# Side-chain changes in a minibinder against a Dam-replacing protein HTH domain-containing protein

The target was a Dam-replacing protein HTH domain-containing protein from a hydrothermal vent metagenome.

Target sequence: MGDLDFLKERTSEFGGWTLEILKIVIELGEKDFSLGQIYAFESSLKEKYPLNMNIQAKIRQQLQVLKKEGILEFYERGYYRVIGRC

Starting binder sequence: SSSKEYRREVVEMLDDLIEALGIADSPEFDTRFREIVAKNRHVIRDVIHILKAYANILESEGDTEAARLIRRVIEKLKKAL

This is the structural model for those sequences.
């Protein structure tokens, strides 16, 4: 077993759920977006995290992380607004 | 050229930088970093802003070493501007 397999696991550690959700928000490019627009990426997230049995719950959890850190705000039920690029 | 293509290039650069961090302690890192910068020079400013936000999230979650490495990448990107 080569050292490269170990390096790939370190890369996965850096590219955790929060970064994946952040990348989706960037790719949407909308100032405002709905929860449903993020859920449309469920199949691509399932490809990366095939053992997760509740992708939508994880999405909601990570959107709360982005909100807590000031990247997003909740402005009405099921809708988020990007506060800025950071 | 559209804003959608620009955003895909931002995401691609982010992906490449995060993957490269898997070899941050090796001599191949500097070569890979320069390749990524050369390919994506026009989106560097937006990538820096996103990485700043990500480093803050990592720090707040207790991933201090990961945050430190991301911040080192940010400083290297600033010098490449």
């Amino acid at each position: 077993m080569g050292d490269l397999d170990f390096l790939k696991e370190r890369t996965s550690e850096f590219g955790g759920w929060t970064l994946e959700i952040l990348k989706i928000v960037i790719e949407l490019g909308e100032k405002d977006f709905s929860l449903g627009q993020i859920y449309a990426f469920e199949s691509s997230l399932k490809e990366k995290y095939p053992l997760n049995m509740n992708i939508q719950a994880k999405i909601r959890q990570q959107l709360q992380v982005l909100k807590k850190e000031g990247i997003l705000e909740f402005y009405e039920r099921g809708y988020y607004r990007v506060i800025g690029r950071c | 050229s559209s804003s959608k293509e620009y955003r895909r290039e931002v995401v691609e650069m982010l992906d490449d930088l995060i993957e490269a961090l898997g070899i941050a302690d090796s001599p191949e890192f500097d070569t890979r970093f320069r390749e990524i910068v050369a390919k994506n020079r026009h989106v560097i400013r937006d990538v820096i802003h996103i990485l700043k936000a990500y480093a803050n999230i990592l720090e707040s979650e207790g991933d201090t070493e990961a945050a430190r490495l991301i911040r080192r990448v940010i400083e290297k990107l600033k010098k490449a501007l």

All structures and effects described here came from computation, and none was measured in an experiment.

## p.Tyr54Asn

In the binder's second helix, p.Tyr54Asn was predicted to diminish binding. Tyrosine had hydrogen-bonded to the backbone of target Phe14 and rested against target Leu19, whereas asparagine lay against target Gly15, probably too short to do the same job. The binder shifted, and its Arg7 lost hydrogen bonds to the target backbone. The starting sequence remained the working design.

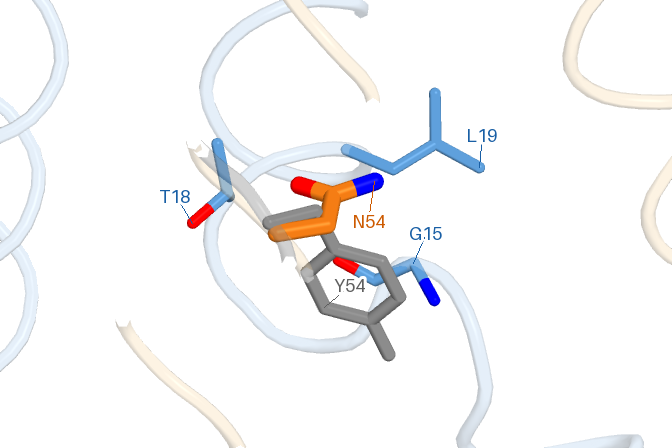
The p.Tyr54Asn change near target Gly15, Thr18 and Leu19, with the old side chain gray, the new one orange and target residues blue. These views use one predicted model apiece and draw its polar contacts as dashes; the discussion ignores those that don't recur across predictions.

## p.Arg7Lys

The first-helix change p.Arg7Lys was predicted to be deleterious. Lysine preserved the charge and the packing against target Ile26 and Gly29, but not the hydrogen bonds to the backbone of target Ile26 and Glu27. The binder also moved. Arginine's broad guanidinium group probably suited those backbone carbonyls better than a lone amino group, and it was retained.

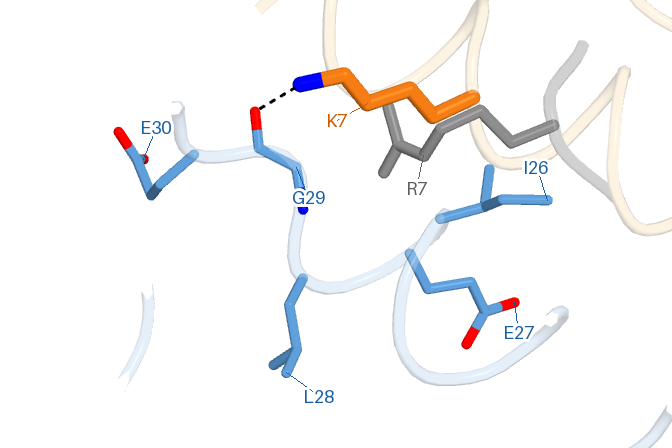
The p.Arg7Lys change beside target Ile26, Glu27 and Gly29.

## p.Tyr54Asp

Binding was predicted to diminish with p.Tyr54Asp. Aspartate only grazed target Phe14, Gly15 and Leu19, giving up tyrosine's hydrogen bond and packing. As with asparagine, a short polar group seemed a poor substitute for an aromatic ring, and the change was discarded.

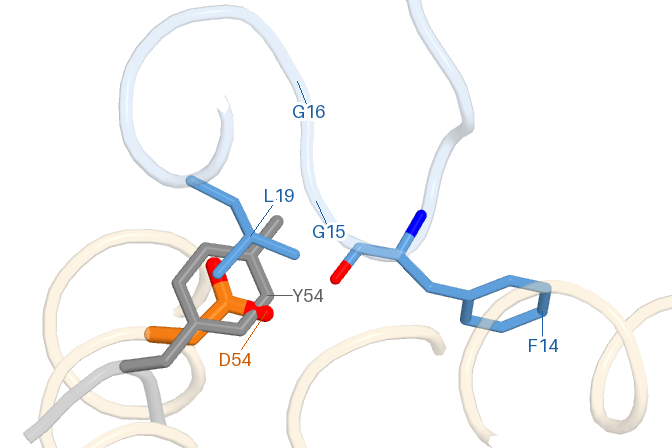
The p.Tyr54Asp change near target Phe14, Gly15 and Leu19.

## p.Ile70Arg

In the third helix, p.Ile70Arg was predicted to boost binding. Isoleucine had made no lasting target contact, but the longer arginine hydrogen-bonded to the backbone of target Phe14. As the binder repositioned, its Tyr54 switched its hydrogen bond to the backbone of target Gly15. Binder Val10 and Leu14 met target Ile26 and Leu19, respectively, while binder Leu21 and Ala66 left target Phe14. The benefit could have come from the new bond, the repacking or both. This became the working design.

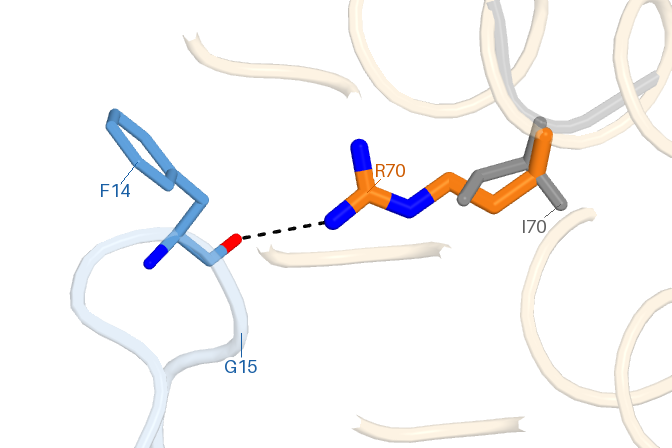
The p.Ile70Arg change beside target Phe14 and Gly15.

## p.Arg8Ala/p.Ile18Met/p.Glu19Ser

The first-helix combination p.Arg8Ala/p.Ile18Met/p.Glu19Ser was predicted to be damaging. Ala8 lost arginine's contact with target Phe6. Met18 still touched target Leu19, but neither it nor Ser19 kept the earlier packing against target Phe14. The shifted binder also brought its Asp15 near the like-charged target Glu20. Reduced cover of the aromatic rings was a plausible cause, though no single change could be blamed. None was kept.

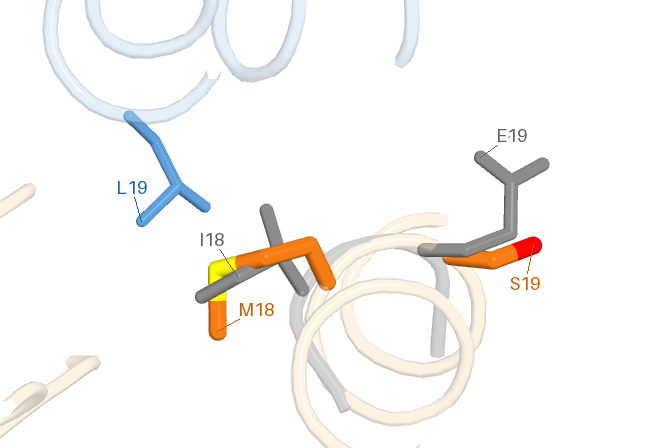
The p.Ile18Met/p.Glu19Ser changes near target Leu19.

## p.Tyr54Asn in the Arg70 background

With Arg70 present, p.Tyr54Asn was predicted to diminish binding severely. Tyrosine had by now lain against target Thr18, Leu19 and Leu22 while hydrogen-bonding to the backbone of target Gly15. Asparagine retained only the Leu19 contact, and binder Val10 and Leu14 pulled away from the target. The ring's broader footprint in this background may have made its removal costlier, and tyrosine stayed.

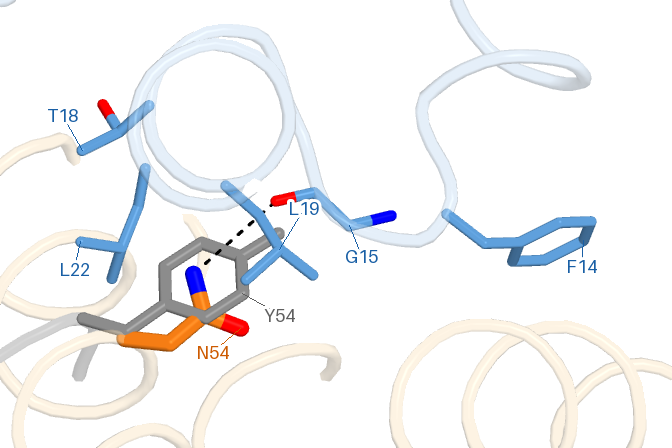
The p.Tyr54Asn change among target Gly15, Thr18, Leu19 and Leu22.

## p.Arg7Glu/p.Arg8Met/p.Asp15Ser

The design carrying p.Arg7Glu/p.Arg8Met/p.Asp15Ser was predicted to be highly deleterious and was dropped. No reliable bound arrangement emerged, so only the former contacts could be read. Binder Arg7 had bonded to the target backbone and paired with target Glu30, Arg8 had touched target Phe6, and Asp15 had formed salt bridges with target Arg10 and Lys23. Reversing one charge and removing others probably spoiled the electrostatic match.

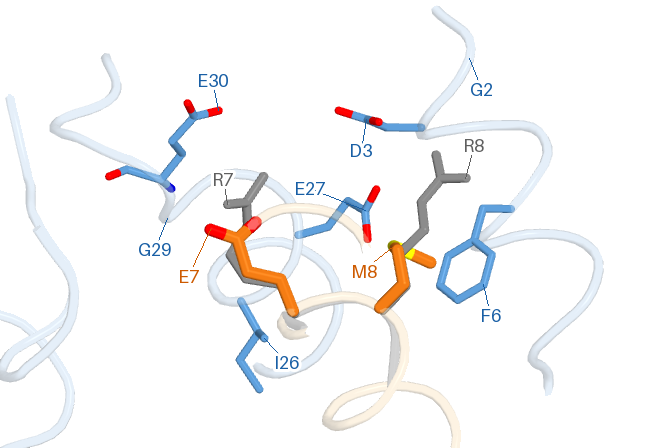
The p.Arg7Glu/p.Arg8Met changes laid onto the earlier pose, near target Phe6, Ile26, Glu27 and Glu30.

## p.Glu19Met

The change p.Glu19Met was predicted to be neutral. Glutamate had rested on target Phe14, and methionine merely brushed target Thr11, Ser12 and Phe14. Added hydrophobicity apparently found no snug site here, and the working design stood.

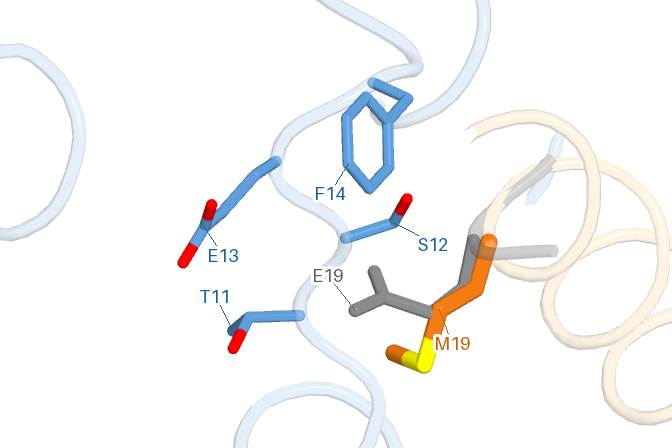
The p.Glu19Met change near target Thr11, Ser12 and Phe14.

## p.Lys4Ser/p.Tyr6Ala/p.Asp16Asn

Together, p.Lys4Ser/p.Tyr6Ala/p.Asp16Asn were predicted to diminish binding. These first-helix changes removed the salt bridges from binder Lys4 to target Asp3 and from binder Asp16 to target Arg10, along with Tyr6's faint contact with target Arg85. None of the replacements engaged the target steadily, and the binder moved. Lost charge pairing offered a likely explanation, and the set was rejected.

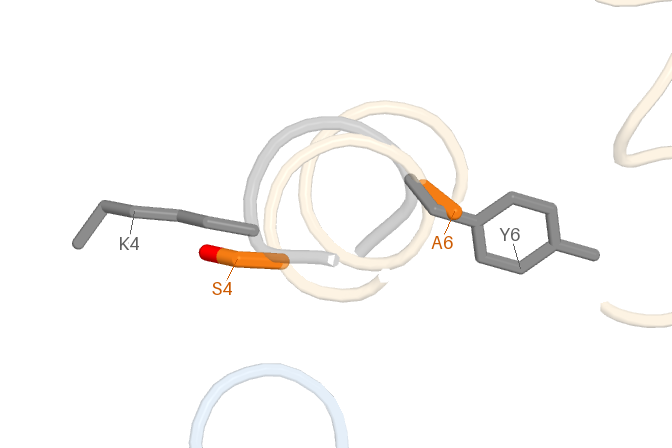
The p.Lys4Ser/p.Tyr6Ala changes, with no target residue close enough to be drawn.

## p.Asp16Leu

On its own, p.Asp16Leu was predicted to be damaging, although with some uncertainty. Leucine could not replace aspartate's salt bridge to target Arg10 and found no stable contact as the binder shifted. An acid seemed the better partner for that arginine, and Asp16 remained.

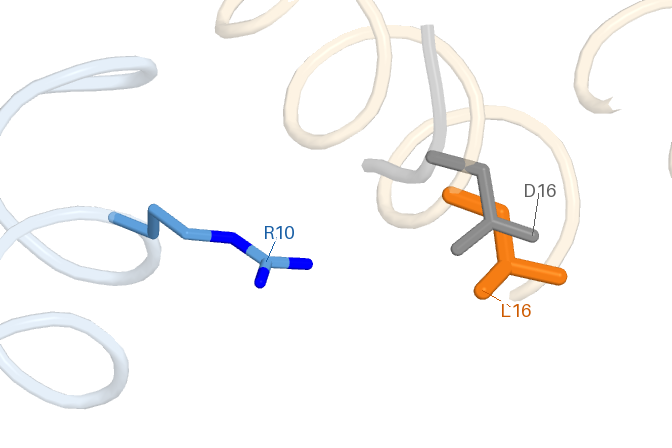
The p.Asp16Leu change near target Arg10.

## p.Leu14Ile

Although conservative, p.Leu14Ile was predicted to be deleterious. Leucine had packed against target Leu19, whereas isoleucine only skimmed target Leu19 and Ile26 in a shifted complex. The two are isomers, so shape probably mattered: isoleucine branches closer to the backbone and places its bulk differently. Leucine was kept.

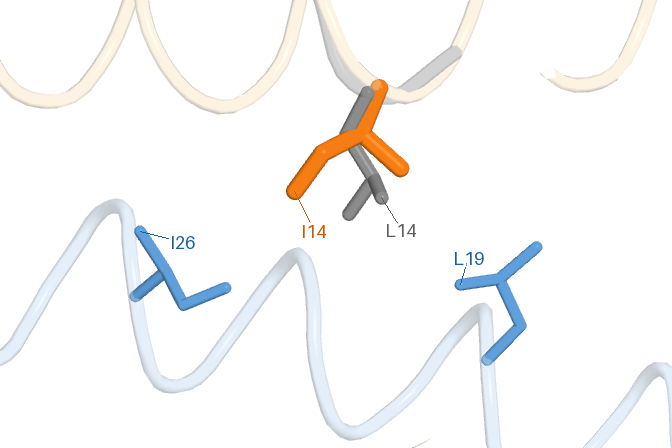
The p.Leu14Ile change near target Leu19 and Ile26.

## p.Asp46Pro/p.Ile50Val/p.Ala53Ile

In the second helix, p.Asp46Pro/p.Ile50Val/p.Ala53Ile was predicted to be tolerated, with no clear gain or loss. Pro46 gave up the salt bridge to target Arg85. Val50 maintained contact with target Leu22 and Ile26, and Ile53, like alanine, touched target Ile71. Elsewhere, binder Ser60 gained a hydrogen bond to target Glu69 while binder Val10 and Leu14 lost their packing. Opposing effects may have cancelled, and the working design was unchanged.

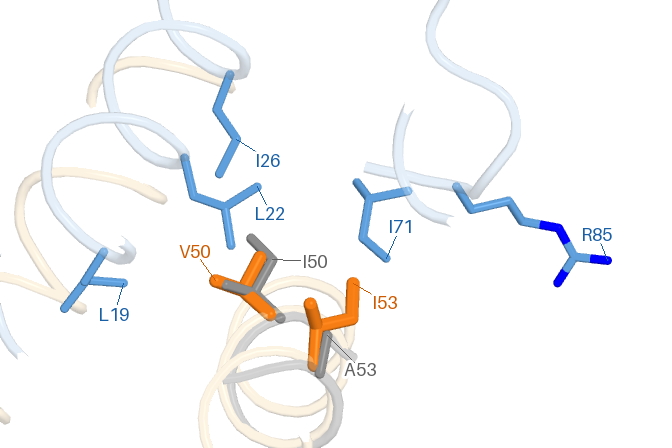
The p.Ile50Val/p.Ala53Ile changes near target Leu22, Ile26 and Ile71.

## p.Val11Ser

A large drop in binding was predicted for p.Val11Ser. Valine, in the first helix, had nestled against target Lys23 and Ile26, but serine scarcely reached Lys23. The binder shifted, its Arg7 lost the bond to the backbone of target Glu27, and its Val10 and Leu14 disengaged. Valine's nonpolar bulk thus appeared to seat the surrounding helix, and it was retained.

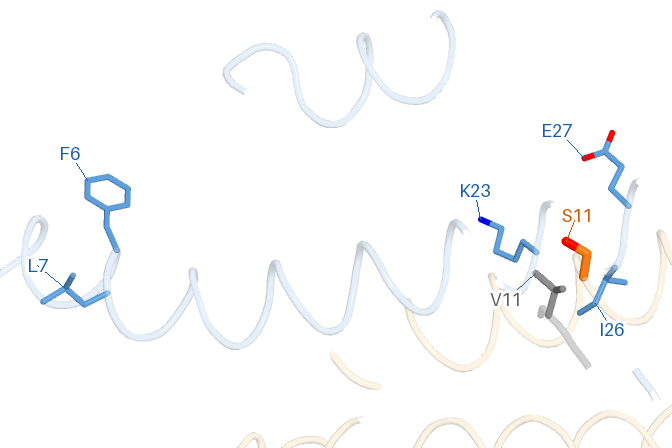
The p.Val11Ser change beside target Lys23, Ile26 and Glu27.

## p.Leu14Trp/p.Asp16Glu/p.Ala53Asn

The combination p.Leu14Trp/p.Asp16Glu/p.Ala53Asn was predicted to be severely damaging and was discarded. The complex could not be modelled with confidence. The original residues had contacted target Leu19, Arg10 and Ile71, respectively. Tryptophan may have been too bulky, or asparagine too polar for its hydrophobic neighbor, but these effects could not be separated from that of lengthening the acid.

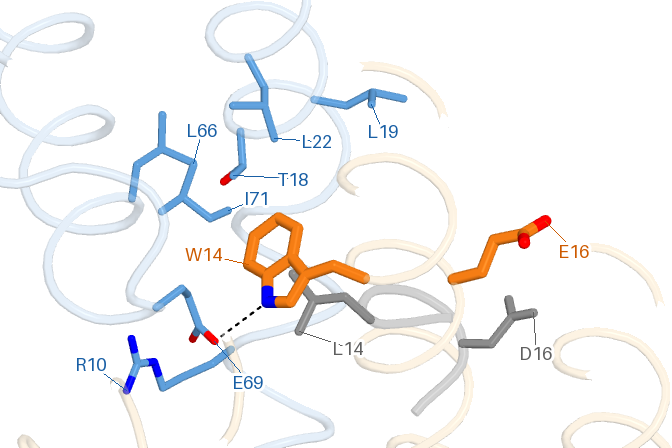
The p.Leu14Trp/p.Asp16Glu changes near target Arg10, Leu19 and Leu22.

## p.Ser2Pro/p.Asp46Thr/p.Glu61Met

The design with p.Ser2Pro/p.Asp46Thr/p.Glu61Met was predicted to be advantageous. Position 2, in the N-terminal loop, made no steady target contact before or after, and Thr46 surrendered the salt bridge to target Arg85. In the second helix, Glu61 had only grazed target Thr18 and Gln62, whereas Met61 settled against target Phe14. The binder shifted, and its Ser60 bonded to target Glu69, although its Leu14 and Ile50 lost some packing. Flexible, nonpolar methionine is a natural partner for an aromatic ring, but its contribution was not isolated. All three changes entered the working design.

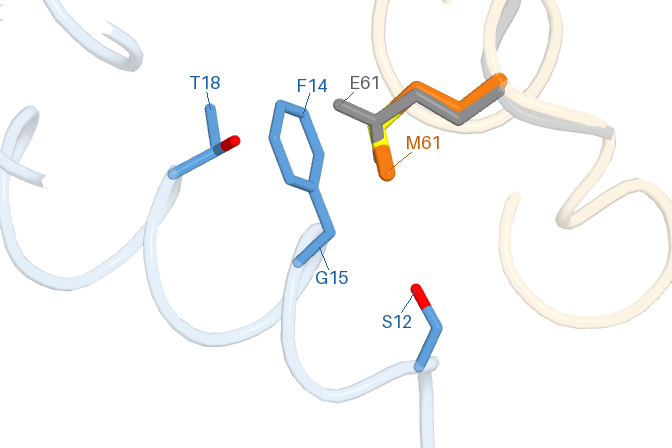
The p.Glu61Met change near target Phe14, Gly15 and Thr18.

## p.Met13Phe/p.His49Ile/p.Asp63Tyr

Binding was predicted to diminish sharply with p.Met13Phe/p.His49Ile/p.Asp63Tyr. Position 13 stayed clear of the target, and position 49 remained marginal near target Cys86. In the loop after the second helix, Asp63 had hydrogen-bonded to target Thr11 and Ser12, whereas tyrosine only brushed target Glu13. Binder Tyr54 also slipped off target Leu22. Losing the loop's hydrogen bonds was a plausible but unproven cause, and the set was not adopted.

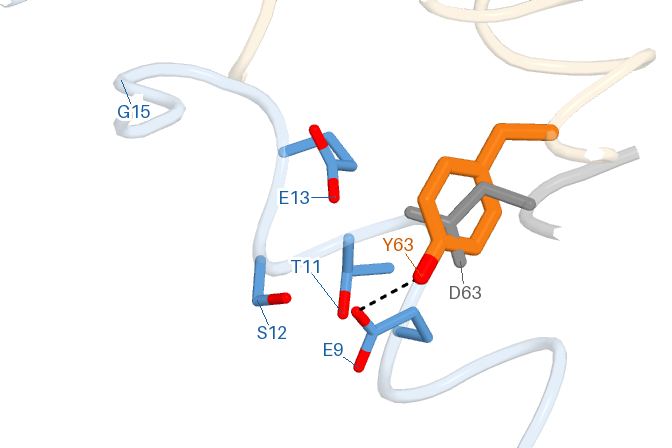
The p.Asp63Tyr change near target Thr11, Ser12 and Glu13.

## p.Ile50Val

Made alone, p.Ile50Val was predicted to be beneficial. Valine kept isoleucine's contact with target Ile26 and added one with target Cys86. Binder Ala24 and Leu69 also gained packing against target Leu4, and binder Asp63 against target Ser12. The smaller side chain may have allowed a closer fit, though the local contacts did not explain these distant gains. Its earlier appearance in a neutral combination suggested that the benefit depended on context. It was carried forward.

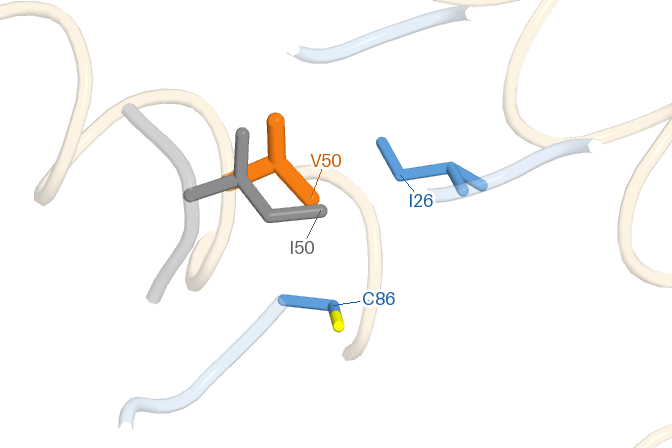
The p.Ile50Val change beside target Ile26 and Cys86.

## The resulting design

The best design carried p.Ser2Pro/p.Asp46Thr/p.Ile50Val/p.Glu61Met/p.Ile70Arg. It was predicted to bind far better than the starting binder, through a confidently modelled interface.

Final binder sequence: SPSKEYRREVVEMLDDLIEALGIADSPEFDTRFREIVAKNRHVIRTVIHVLKAYANILESMGDTEAARLRRRVIEKLKKAL

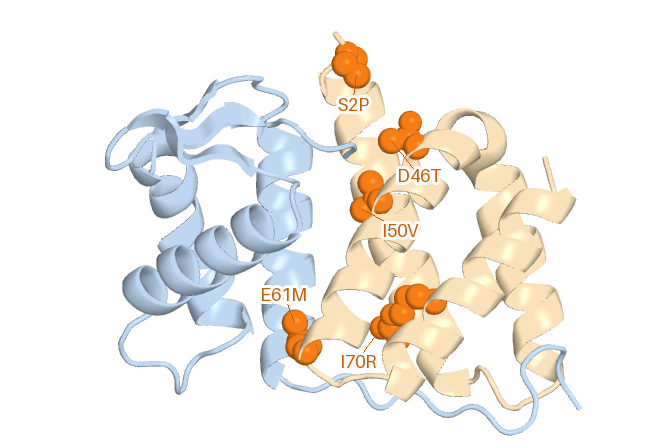
The final complex, with the target pale blue, the binder pale orange and side chains that differ from the start as orange spheres.

## What the target favored

The predictions favored nonpolar packing along the target's helical face, bordered by polar contacts. Binder position 54 called for tyrosine, which covered target Thr18, Leu19 and Leu22 and bonded to the backbone of Gly15. Around target Ile26, the preferred binder residues were valine at positions 11 and 50 and arginine at position 7, whose backbone hydrogen bonds lysine did not reproduce. Leucine was favored over isoleucine at binder position 14, although its contact did not persist in the final model.

Arginine was favored at binder position 70, where it ultimately paired with target Glu9 and hydrogen-bonded to target Thr11. Support was less direct for binder Met61 against target Phe14, Asp63 beside target Ser12 and Asp15 opposite target Lys23, since these positions changed only in combinations. The binder's salt bridge to target Arg85 appeared dispensable.

The predictions argued against short polar residues at binder positions 11 and 54, against replacing Arg7 and, more tentatively, against removing the charge at position 16 or adding bulk at positions 14 and 63.